Q: What chemical problem does this site pose for a binder?

A: The target, UPF0122 protein KHZ95_06145 from Eubacteriales, offers a mostly helical surface where leucines and a tyrosine lie among charged and polar residues. A binder has to cover the greasy part while giving partners to the polar groups it shields from water. Every structure and outcome discussed here is computed rather than measured.

Q: The target sequence is: MDKIYHITLLLDFYGELLTEKQRSVMSSYYFDDYSLNEIAEEHSITRQAVQDMIKRTEKLLNQYEEKLMLVDKYLNRKNKVDMALNEIDALINEGNDKLLQVRSLVSGILD

The starting nanobody is: QVQLQESGGGLVQPGGSLRLSCAASGTSKLSPVVGWYRQAPGKERELVASIIRSGVTNYAESVEGRFTISRDNVKNTLYLQMNSLKPEDTAMYYCRDYGTDSWGQGTQVTVSS

Backbone model:
Amino acid sequence: MDKIYHITLLLDFYGELLTEKQRSVMSSYYFDDYSLNEIAEEHSITRQAVQDMIKRTEKLLNQYEEKLMLVDKYLNRKNKVDMALNEIDALINEGNDKLLQVRSLVSGILD
Amino acid sequence: QVQLQESGGGLVQPGGSLRLSCAASGTSKLSPVVGWYRQAPGKERELVASIIRSGVTNYAESVEGRFTISRDNVKNTLYLQMNSLKPEDTAMYYCRDYGTDSWGQGTQVTVSS
């Protein structure tokens, strides 16, 4: 699985357990494509301190997932829903428009 | 629905210690994820520490090594042991239950000579 996608899921599920500084540094690094030096200047800390915070925060997020398994549970559910939606979409493409409401219900399971 | 009550705040000198408690009332149980926040005058509320049911913790850098978060799942009580207190720790301290998005009313901690 793509690392950025995996980090996105970890932050979506566990981000409120992090400090605002931890979230800001992770977002700047993984989502805004800032360098370690740019993040260090923004937060008035060393490049090494930024790298250490990223590593520690990644370890912490993985510890949450190891114990709570929220990402894994979500991915298993999403896979089943995606498979069902593919079959429904095939039937809709064959002209069975009655399935549009069923499609909406199935896609809502992940909400 | 969780009703949360903090206690244990007070006035203490620099270098002193306090232990905060947060109790869930009635038959309510603490969710798997809980934490302590604080808000100093004129500042935004910030996370101090969090703990999940299995014991994994996270701390703000400013308190790491001085504060210890813990939970008693039988008593449904969350604790914050605060050692080596500094004037900058002065704030209203709140407990939060993340599962129900519930907050206590807060307990004041004042560190002053």
């Amino acid at each position: 699985m793509d690392k950025i996608y995996h980090i996105t899921l970890l932050l979506d599920f566990y981000g409120e357990l992090l400090t605002e500084k931890q979230r800001s540094v992770m977002s700047s690094y993984y989502f805004d494509d800032y360098s370690l030096n740019e993040i260090a200047e923004e937060h008035s800390i060393t490049r090494q301190a930024v790298q250490d915070m990223i590593k520690r925060t990644e370890k912490l997020l993985n510890q949450y997932e190891e114990k709570l398994m929220l990402v894994d549970k979500y991915l298993n559910r999403k896979n089943k829903v995606d498979m069902a939606l593919n079959e429904i979409d095939a039937l809709i493409n064959e002209g069975n428009d009655k399935l549009l409401q069923v499609r909406s219900l199935v896609s809502g399971i992940l909400d | 629905q969780v009703q949360l009550q903090e206690s244990g705040g007070g006035l203490v000198q620099p270098g002193g210690s306090l232990r905060l408690s947060c109790a869930a009332s009635g038959t309510s149980k603490l969710s798997p994820v809980v934490g302590w926040y604080r808000q100093a005058p004129g500042k935004e509320r910030e996370l101090v520490a969090s703990i999940i049911r299995s014991g994994v913790t996270n701390y703000a850098e400013s308190v790491e090594g001085r504060f210890t978060i813990s939970r008693d799942n039988v008593k449904n009580t969350l604790y914050l042991q605060m050692n080596s207190l500094k004037p900058e720790d002065t704030a209203m301290y709140y407990c939060r239950d993340y599962g129900t998005d519930s907050w206590g009313q807060g307990t004041q901690v004042t560190v002053s000579s």

Numbering each chain sequentially, without an antibody scheme, how do they meet?

A: The binder's Val33, Leu47 and Tyr98 gather around target Leu17, whose backbone forms hydrogen bonds with binder Ser50 and Asn58. In CDR2, Ile52, Ser54 and Val56 cover the target patch of Tyr64, Lys67 and Leu68. Binder Glu61, Glu64 and Arg96 form salt bridges with target Lys21, Arg56 and Glu16, respectively.

Q: With that as the current lead, what do Val56Tyr and Tyr98Arg do?

A: They are predicted to impair binding severely. Val56 lies against target Tyr64, while Tyr98 in CDR3 contacts target Glu16 and Leu17 and hydrogen-bonds to the Glu16 backbone. The new design has no reliable pose, and neither change can be singled out.

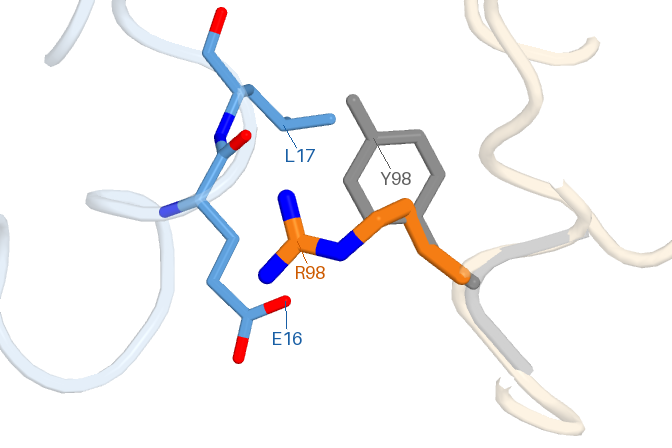
Tyr98Arg is laid onto the earlier pose near target Glu16 and Leu17, with the old side chain gray, the new one orange and target residues blue. Dashes in these pictures mark polar contacts in a single prediction; the text follows the consensus of the predictions, so the two can differ.

Q: What about Ser50Met with Asn58Ser?

A: That design comes out far behind in the prediction. Both original CDR2 residues bond to the backbone of target Leu17, and Asn58 also bonds to target Gln22 and touches Leu60. No convincing complex emerges, perhaps because methionine lacks the hydroxyl and serine lacks the amide's reach.

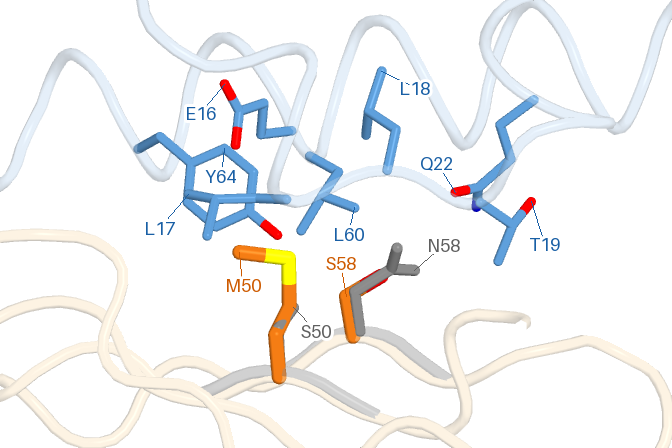
Ser50Met and Asn58Ser are overlaid on the earlier pose beside target Leu17, Gln22 and Leu60.

Q: And Asn58Gln with Tyr98Ser?

A: The predicted effect is strongly negative. Glutamine pushes the amide one carbon farther out, while serine removes the ring covering target Glu16 and Leu17. Either could explain why the binder's placement becomes uncertain.

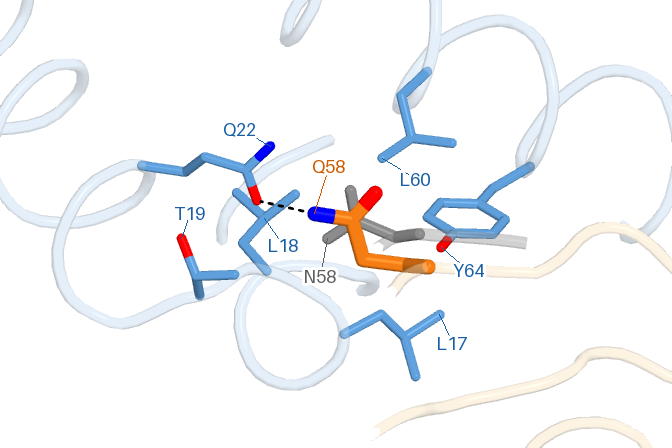
Asn58Gln is shown with target Leu17, Gln22 and Leu60.

Q: How do Ser50Arg and Asn58Ile fare?

A: They are expected to hurt badly. Small polar partners for the target's Leu17 backbone give way to a long cation and a branched hydrocarbon. Crowding and lost hydrogen bonds are plausible causes, though there is no dependable pose to inspect.

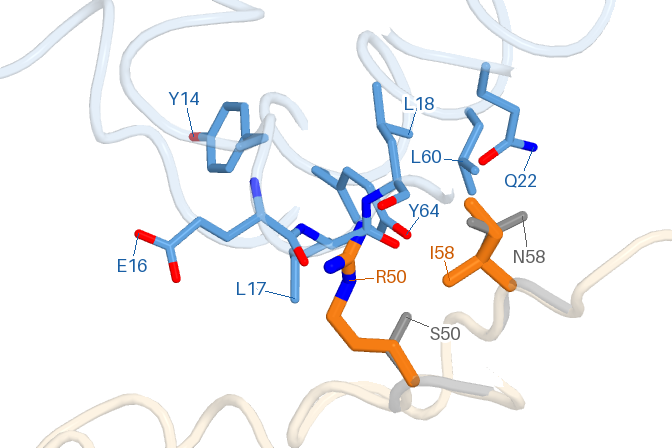
Ser50Arg and Asn58Ile are placed on the earlier pose near target Leu17, Leu18 and Gln22.

Q: What happens with Tyr59Trp and Arg96Asn?

A: The pair falls far behind in the prediction. Tyr59 in CDR2 only grazes target Thr19, whereas Arg96 in CDR3 pairs with target Glu16. Asparagine gives up that charge and tryptophan adds bulk, and together they leave the binder without a settled position.

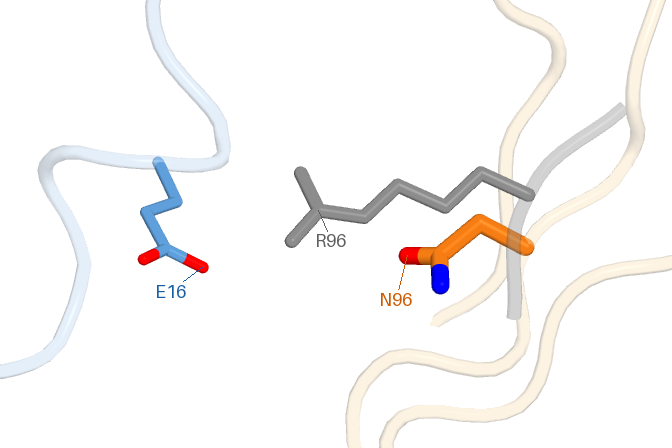
Arg96Asn appears with target Glu16.

Q: What of Ser50Asp with Ile52Ala?

A: This is predicted to impair binding. The binder adopts another pose: residue 50 leaves target Leu17 for Met1, and residue 52 trades target Tyr64, Lys67 and Leu68 for faint contact with Asp72 and Leu75. An added charge and a smaller hydrophobic side chain may both disfavor the original site.

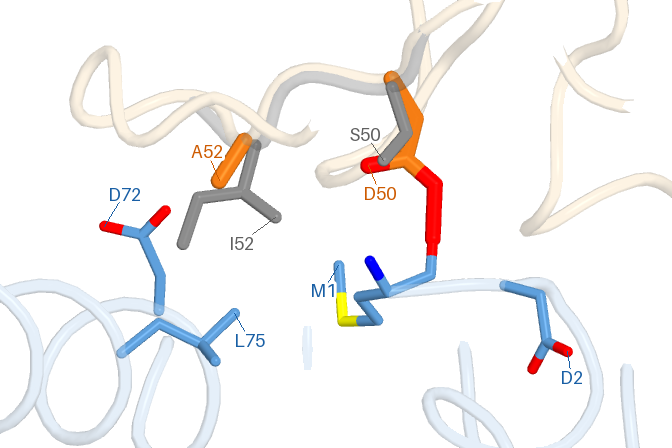
Ser50Asp and Ile52Ala are shown near target Met1, Asp72 and Leu75, with the old binder laid onto the new pose.

Q: And Ile52Leu with Tyr98Trp?

A: The predicted effect is negative. Trp98 reaches target Leu68 but loses tyrosine's bond to the Glu16 backbone, and Leu52 meets target Gln63 and Tyr64, letting go of Lys67 and Leu68. Binder Ser50 switches its hydrogen bond from target Leu17 to Tyr64, while binder Leu47 and Ser54 lose target Thr19 and Lys67, respectively. The rearrangement seems to cost more than it gains.

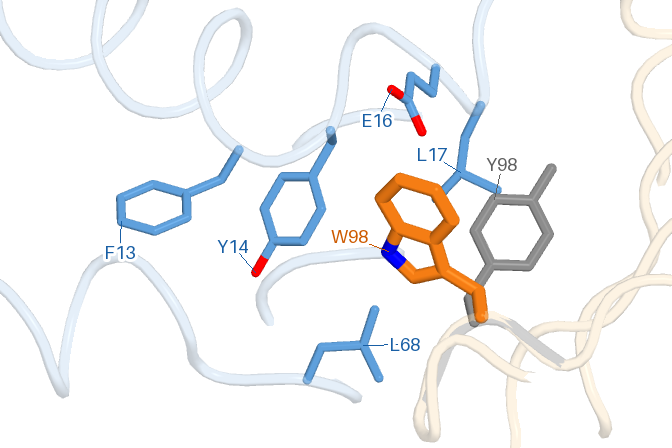
Tyr98Trp is drawn with target Glu16, Leu17 and Leu68, with the old binder superimposed on the new pose.

Q: What do Asn58Asp and Gly99Ser do?

A: They are expected to hurt greatly, and no trustworthy pose remains. Aspartate resembles asparagine in shape but is charged and cannot donate a side-chain hydrogen bond, which may matter beside target Leu17 and Gln22. Gly99 in CDR3 has no stable target contact, though replacing it could alter the loop.

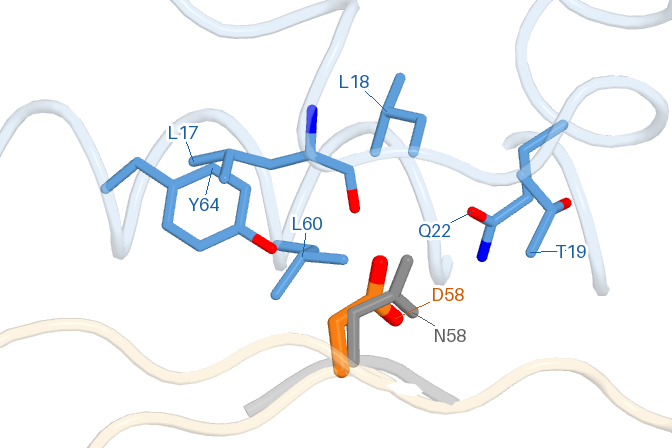
Asn58Asp is mapped onto the earlier pose beside target Leu17, Gln22 and Leu60.

Q: What about Arg96Tyr alone?

A: It comes out behind in the prediction. The salt bridge to target Glu16 disappears, and tyrosine finds no lasting contact in exchange. This suggests that the positive charge is useful there.

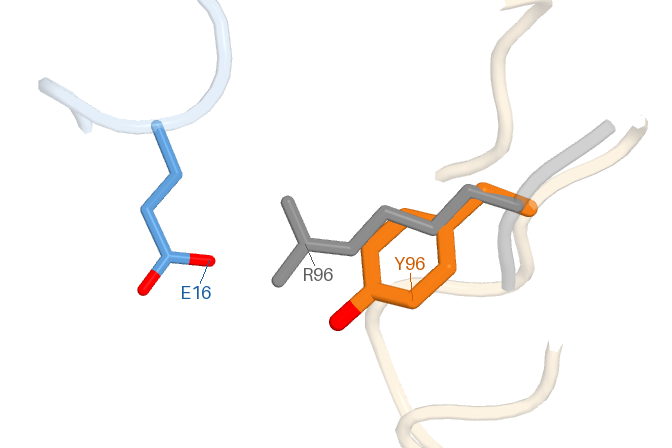
Arg96Tyr is shown with target Glu16.

Q: How does Ile52Leu with Ser54Ala fare?

A: It is predicted to improve binding and becomes the current lead, so both changes carry forward. Residue 52 still rests on target Tyr64, Lys67 and Leu68, and residue 54 on Lys67, so the contacts do not explain the gain. Leucine may fit more comfortably, or alanine may suit the hydrocarbon stem of lysine. The result also casts suspicion on Trp98 in the earlier Leu52 design.

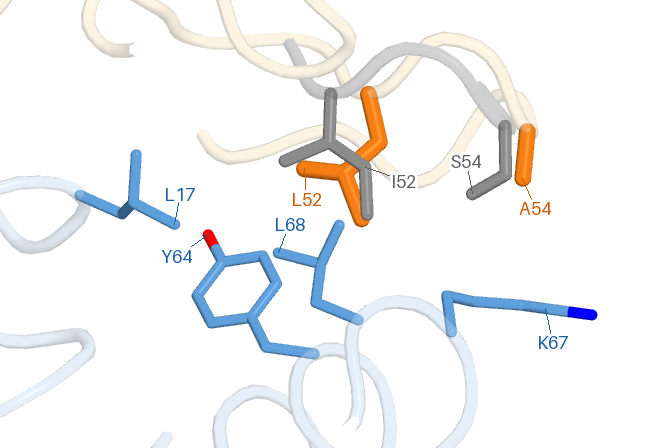
Ile52Leu and Ser54Ala appear with target Tyr64, Lys67 and Leu68.

Q: From there, what do Leu52Ile and Val56Ala do?

A: Their predicted effect is strongly negative. Ile52 picks up target Gln63 but loses Leu68. Val56 had covered target Gln63 and Tyr64, whereas alanine merely brushes Gln63, and the bridge from binder Glu64 to target Arg56 also goes. Since the starting design accommodates isoleucine, trimming Val56 probably contributes.

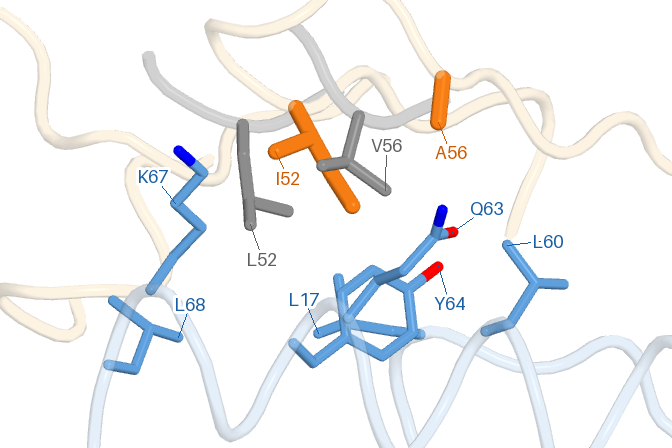
Leu52Ile and Val56Ala are shown with target Gln63, Tyr64, Lys67 and Leu68.

Q: And Leu52Tyr with Tyr98Trp?

A: That design is predicted to impair binding sharply and cannot be placed with confidence. Both side chains grow, one at the target's Tyr64 patch and the other beside its Glu16 and Leu17, so either could crowd the interface.

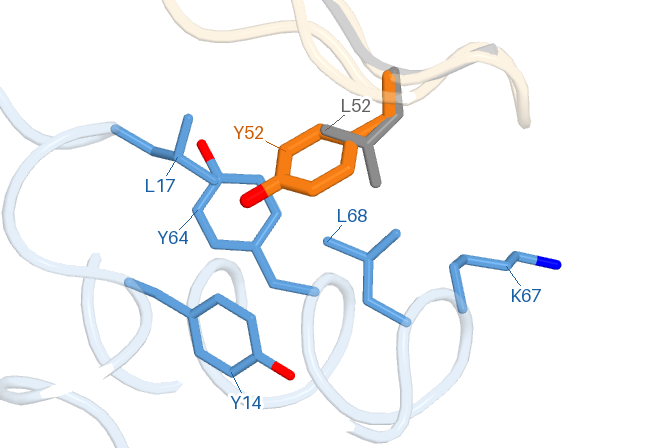
Leu52Tyr is overlaid on the earlier pose near target Tyr64, Lys67 and Leu68.

Q: What about Leu52Val with Asn58Thr?

A: It comes out far behind in the prediction, with no clear docking arrangement. Both replacements are shorter and branch near the backbone. They may fall short of target Leu68 and Gln22, respectively, but their effects cannot be separated.

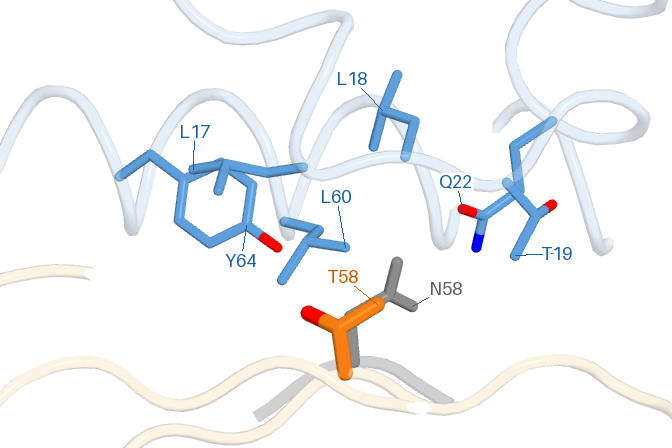
Asn58Thr is set onto the earlier pose beside target Leu17, Gln22 and Leu60.

Q: What does Leu52Thr do by itself?

A: It is expected to hurt a great deal. The pose shifts, and Thr52 hydrogen-bonds to target Asp72 instead of covering Tyr64, Lys67 and Leu68. Binder Val33, Leu47 and Tyr98 lose their respective contacts with target Leu68, Leu18 and Leu17. Leucine at 52 apparently helps hold the wider hydrophobic interface in register.

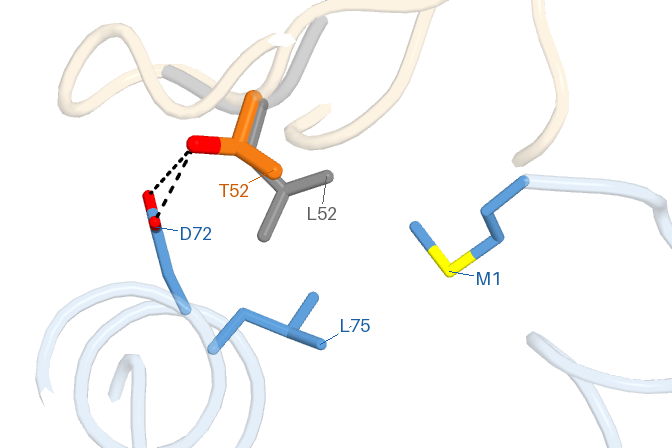
Leu52Thr is shown near target Met1, Asp72 and Leu75, with the old binder laid onto the new pose.

Q: And Pro32Ile together with Leu52Thr?

A: The predicted effect is again strongly negative, this time without a credible pose. Pro32 in CDR1 only skims target Leu68, and a larger hydrophobic residue there fails to make up for threonine at 52.

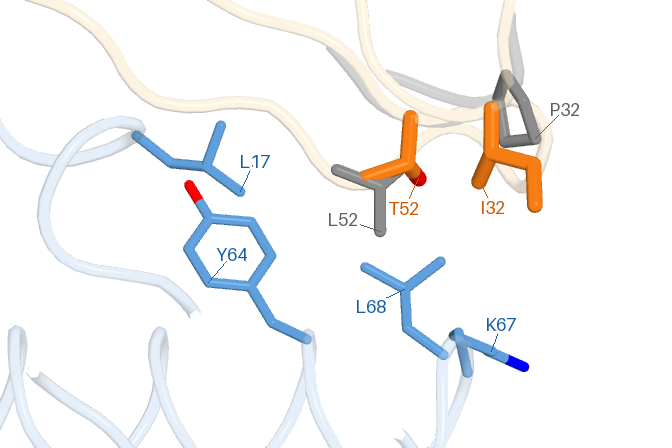
Pro32Ile and Leu52Thr appear with target Leu17, Tyr64, Lys67 and Leu68.

Q: How does Asn58Leu fare?

A: It is predicted to impair binding severely, leaving the complex unresolved. Leucine is close to asparagine in size, but its side chain cannot hydrogen-bond to target Gln22 or the Leu17 backbone. As a lone change, it points to the importance of the amide.

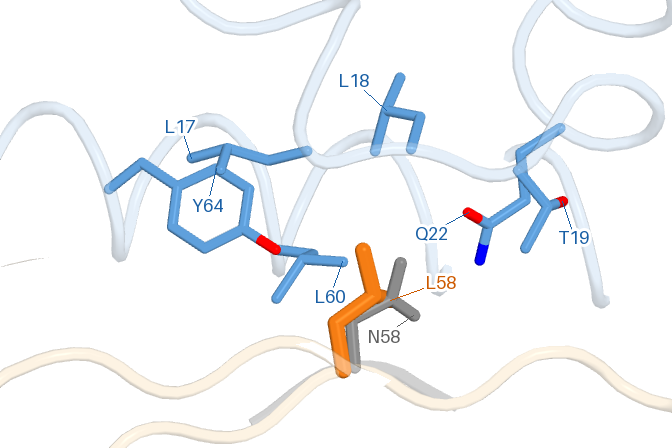
Asn58Leu is laid onto the earlier pose near target Leu17, Gln22 and Leu60.

Q: What about Leu52Tyr alone?

A: It falls far behind in the prediction and yields no reliable pose. The ring may be too large for leucine's place against target Tyr64, Lys67 and Leu68. This change could therefore account for the earlier setback even without Tyr98Trp.

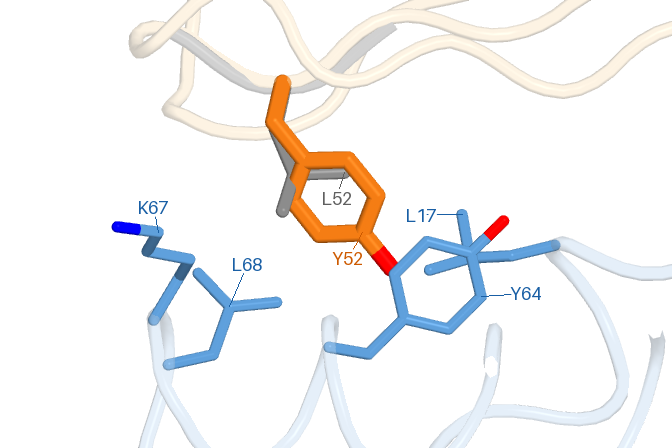
Leu52Tyr is placed on the earlier pose among target Leu17, Tyr64, Lys67 and Leu68.

Q: And Leu52Lys?

A: That is expected to hurt badly, and the binder's position becomes indeterminate. In the old pose, lysine would bring a positive charge onto a largely hydrophobic patch beside target Lys67, probably adding repulsion to the cost of shedding water.

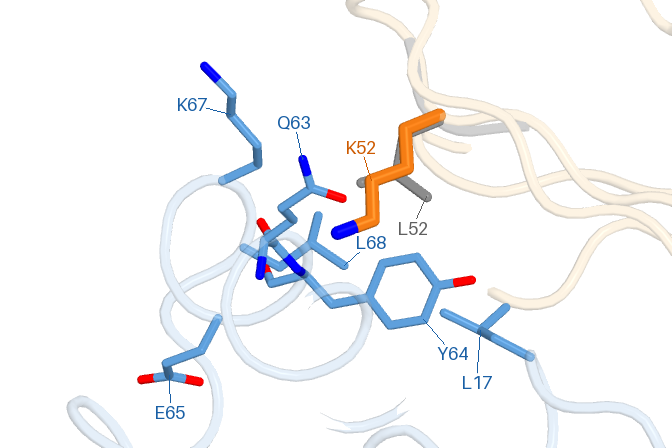
Leu52Lys is overlaid on the earlier pose beside target Tyr64, Lys67 and Leu68.

Q: What does Pro32Asp do?

A: It comes out ahead in the prediction and becomes the current lead. Where proline hardly reaches target Leu68, aspartate sits against it. A carboxylate is no natural partner for leucine, so that contact is an incomplete explanation. Removing proline's backbone constraint may let CDR1 settle closer.

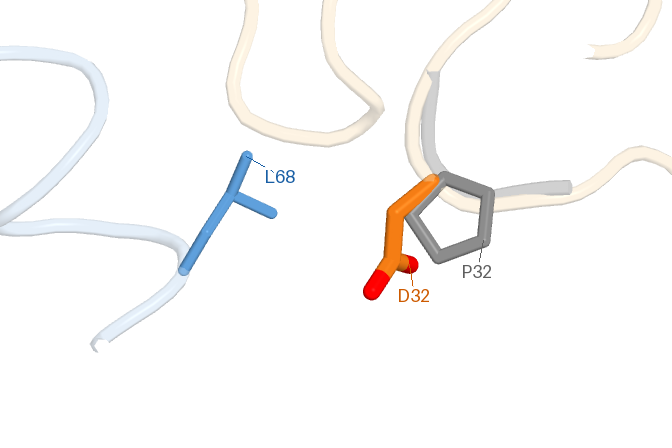
Pro32Asp is shown with target Leu68.

Q: Which design is best overall?

A: The one carrying Pro32Asp, Ile52Leu and Ser54Ala. It comes out far ahead of the start in the prediction, with moderate confidence in its modelled interface.

Its sequence is: QVQLQESGGGLVQPGGSLRLSCAASGTSKLSDVVGWYRQAPGKERELVASILRAGVTNYAESVEGRFTISRDNVKNTLYLQMNSLKPEDTAMYYCRDYGTDSWGQGTQVTVSS

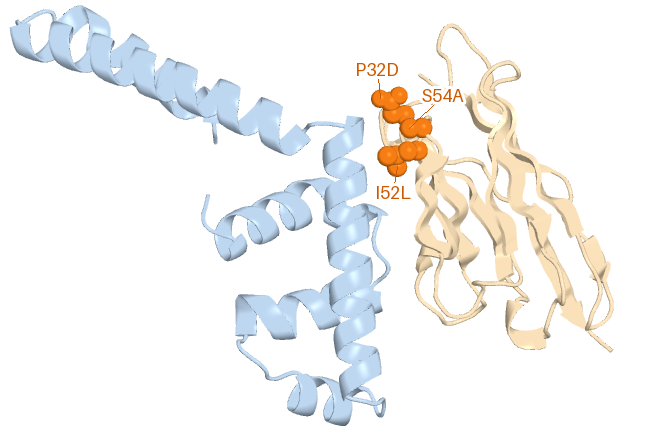
The whole final complex has the target in pale blue and the binder in pale orange, with the side chains from Pro32Asp, Ile52Leu and Ser54Ala as orange spheres.

Q: So what does this target want from a binder?

A: The predictions favor closely fitted aliphatic side chains over the target's Tyr64, Lys67 and Leu68: binder Leu52, accompanied by Ala54 and Val56. Aspartate is preferred to proline at binder position 32. Around target Leu17 and Leu18, they favor cover from binder Val33, Leu47 and Tyr98, with the Asn58 amide bonding to target Gln22 and the Leu17 backbone. In the best design, framework Tyr37 supplies the hydrogen bond to the target's Glu16 backbone in place of Tyr98. Binder Arg96, Glu61 and Glu64 match the surrounding charges, although only Arg96 is probed directly.

The predictions disfavor aromatic, charged or small polar replacements for Leu52, and loss of the charge at 96. Every design that replaces Asn58, Ser50, Val56 or Tyr98 also falls behind, though the evidence for the last three comes only from paired changes.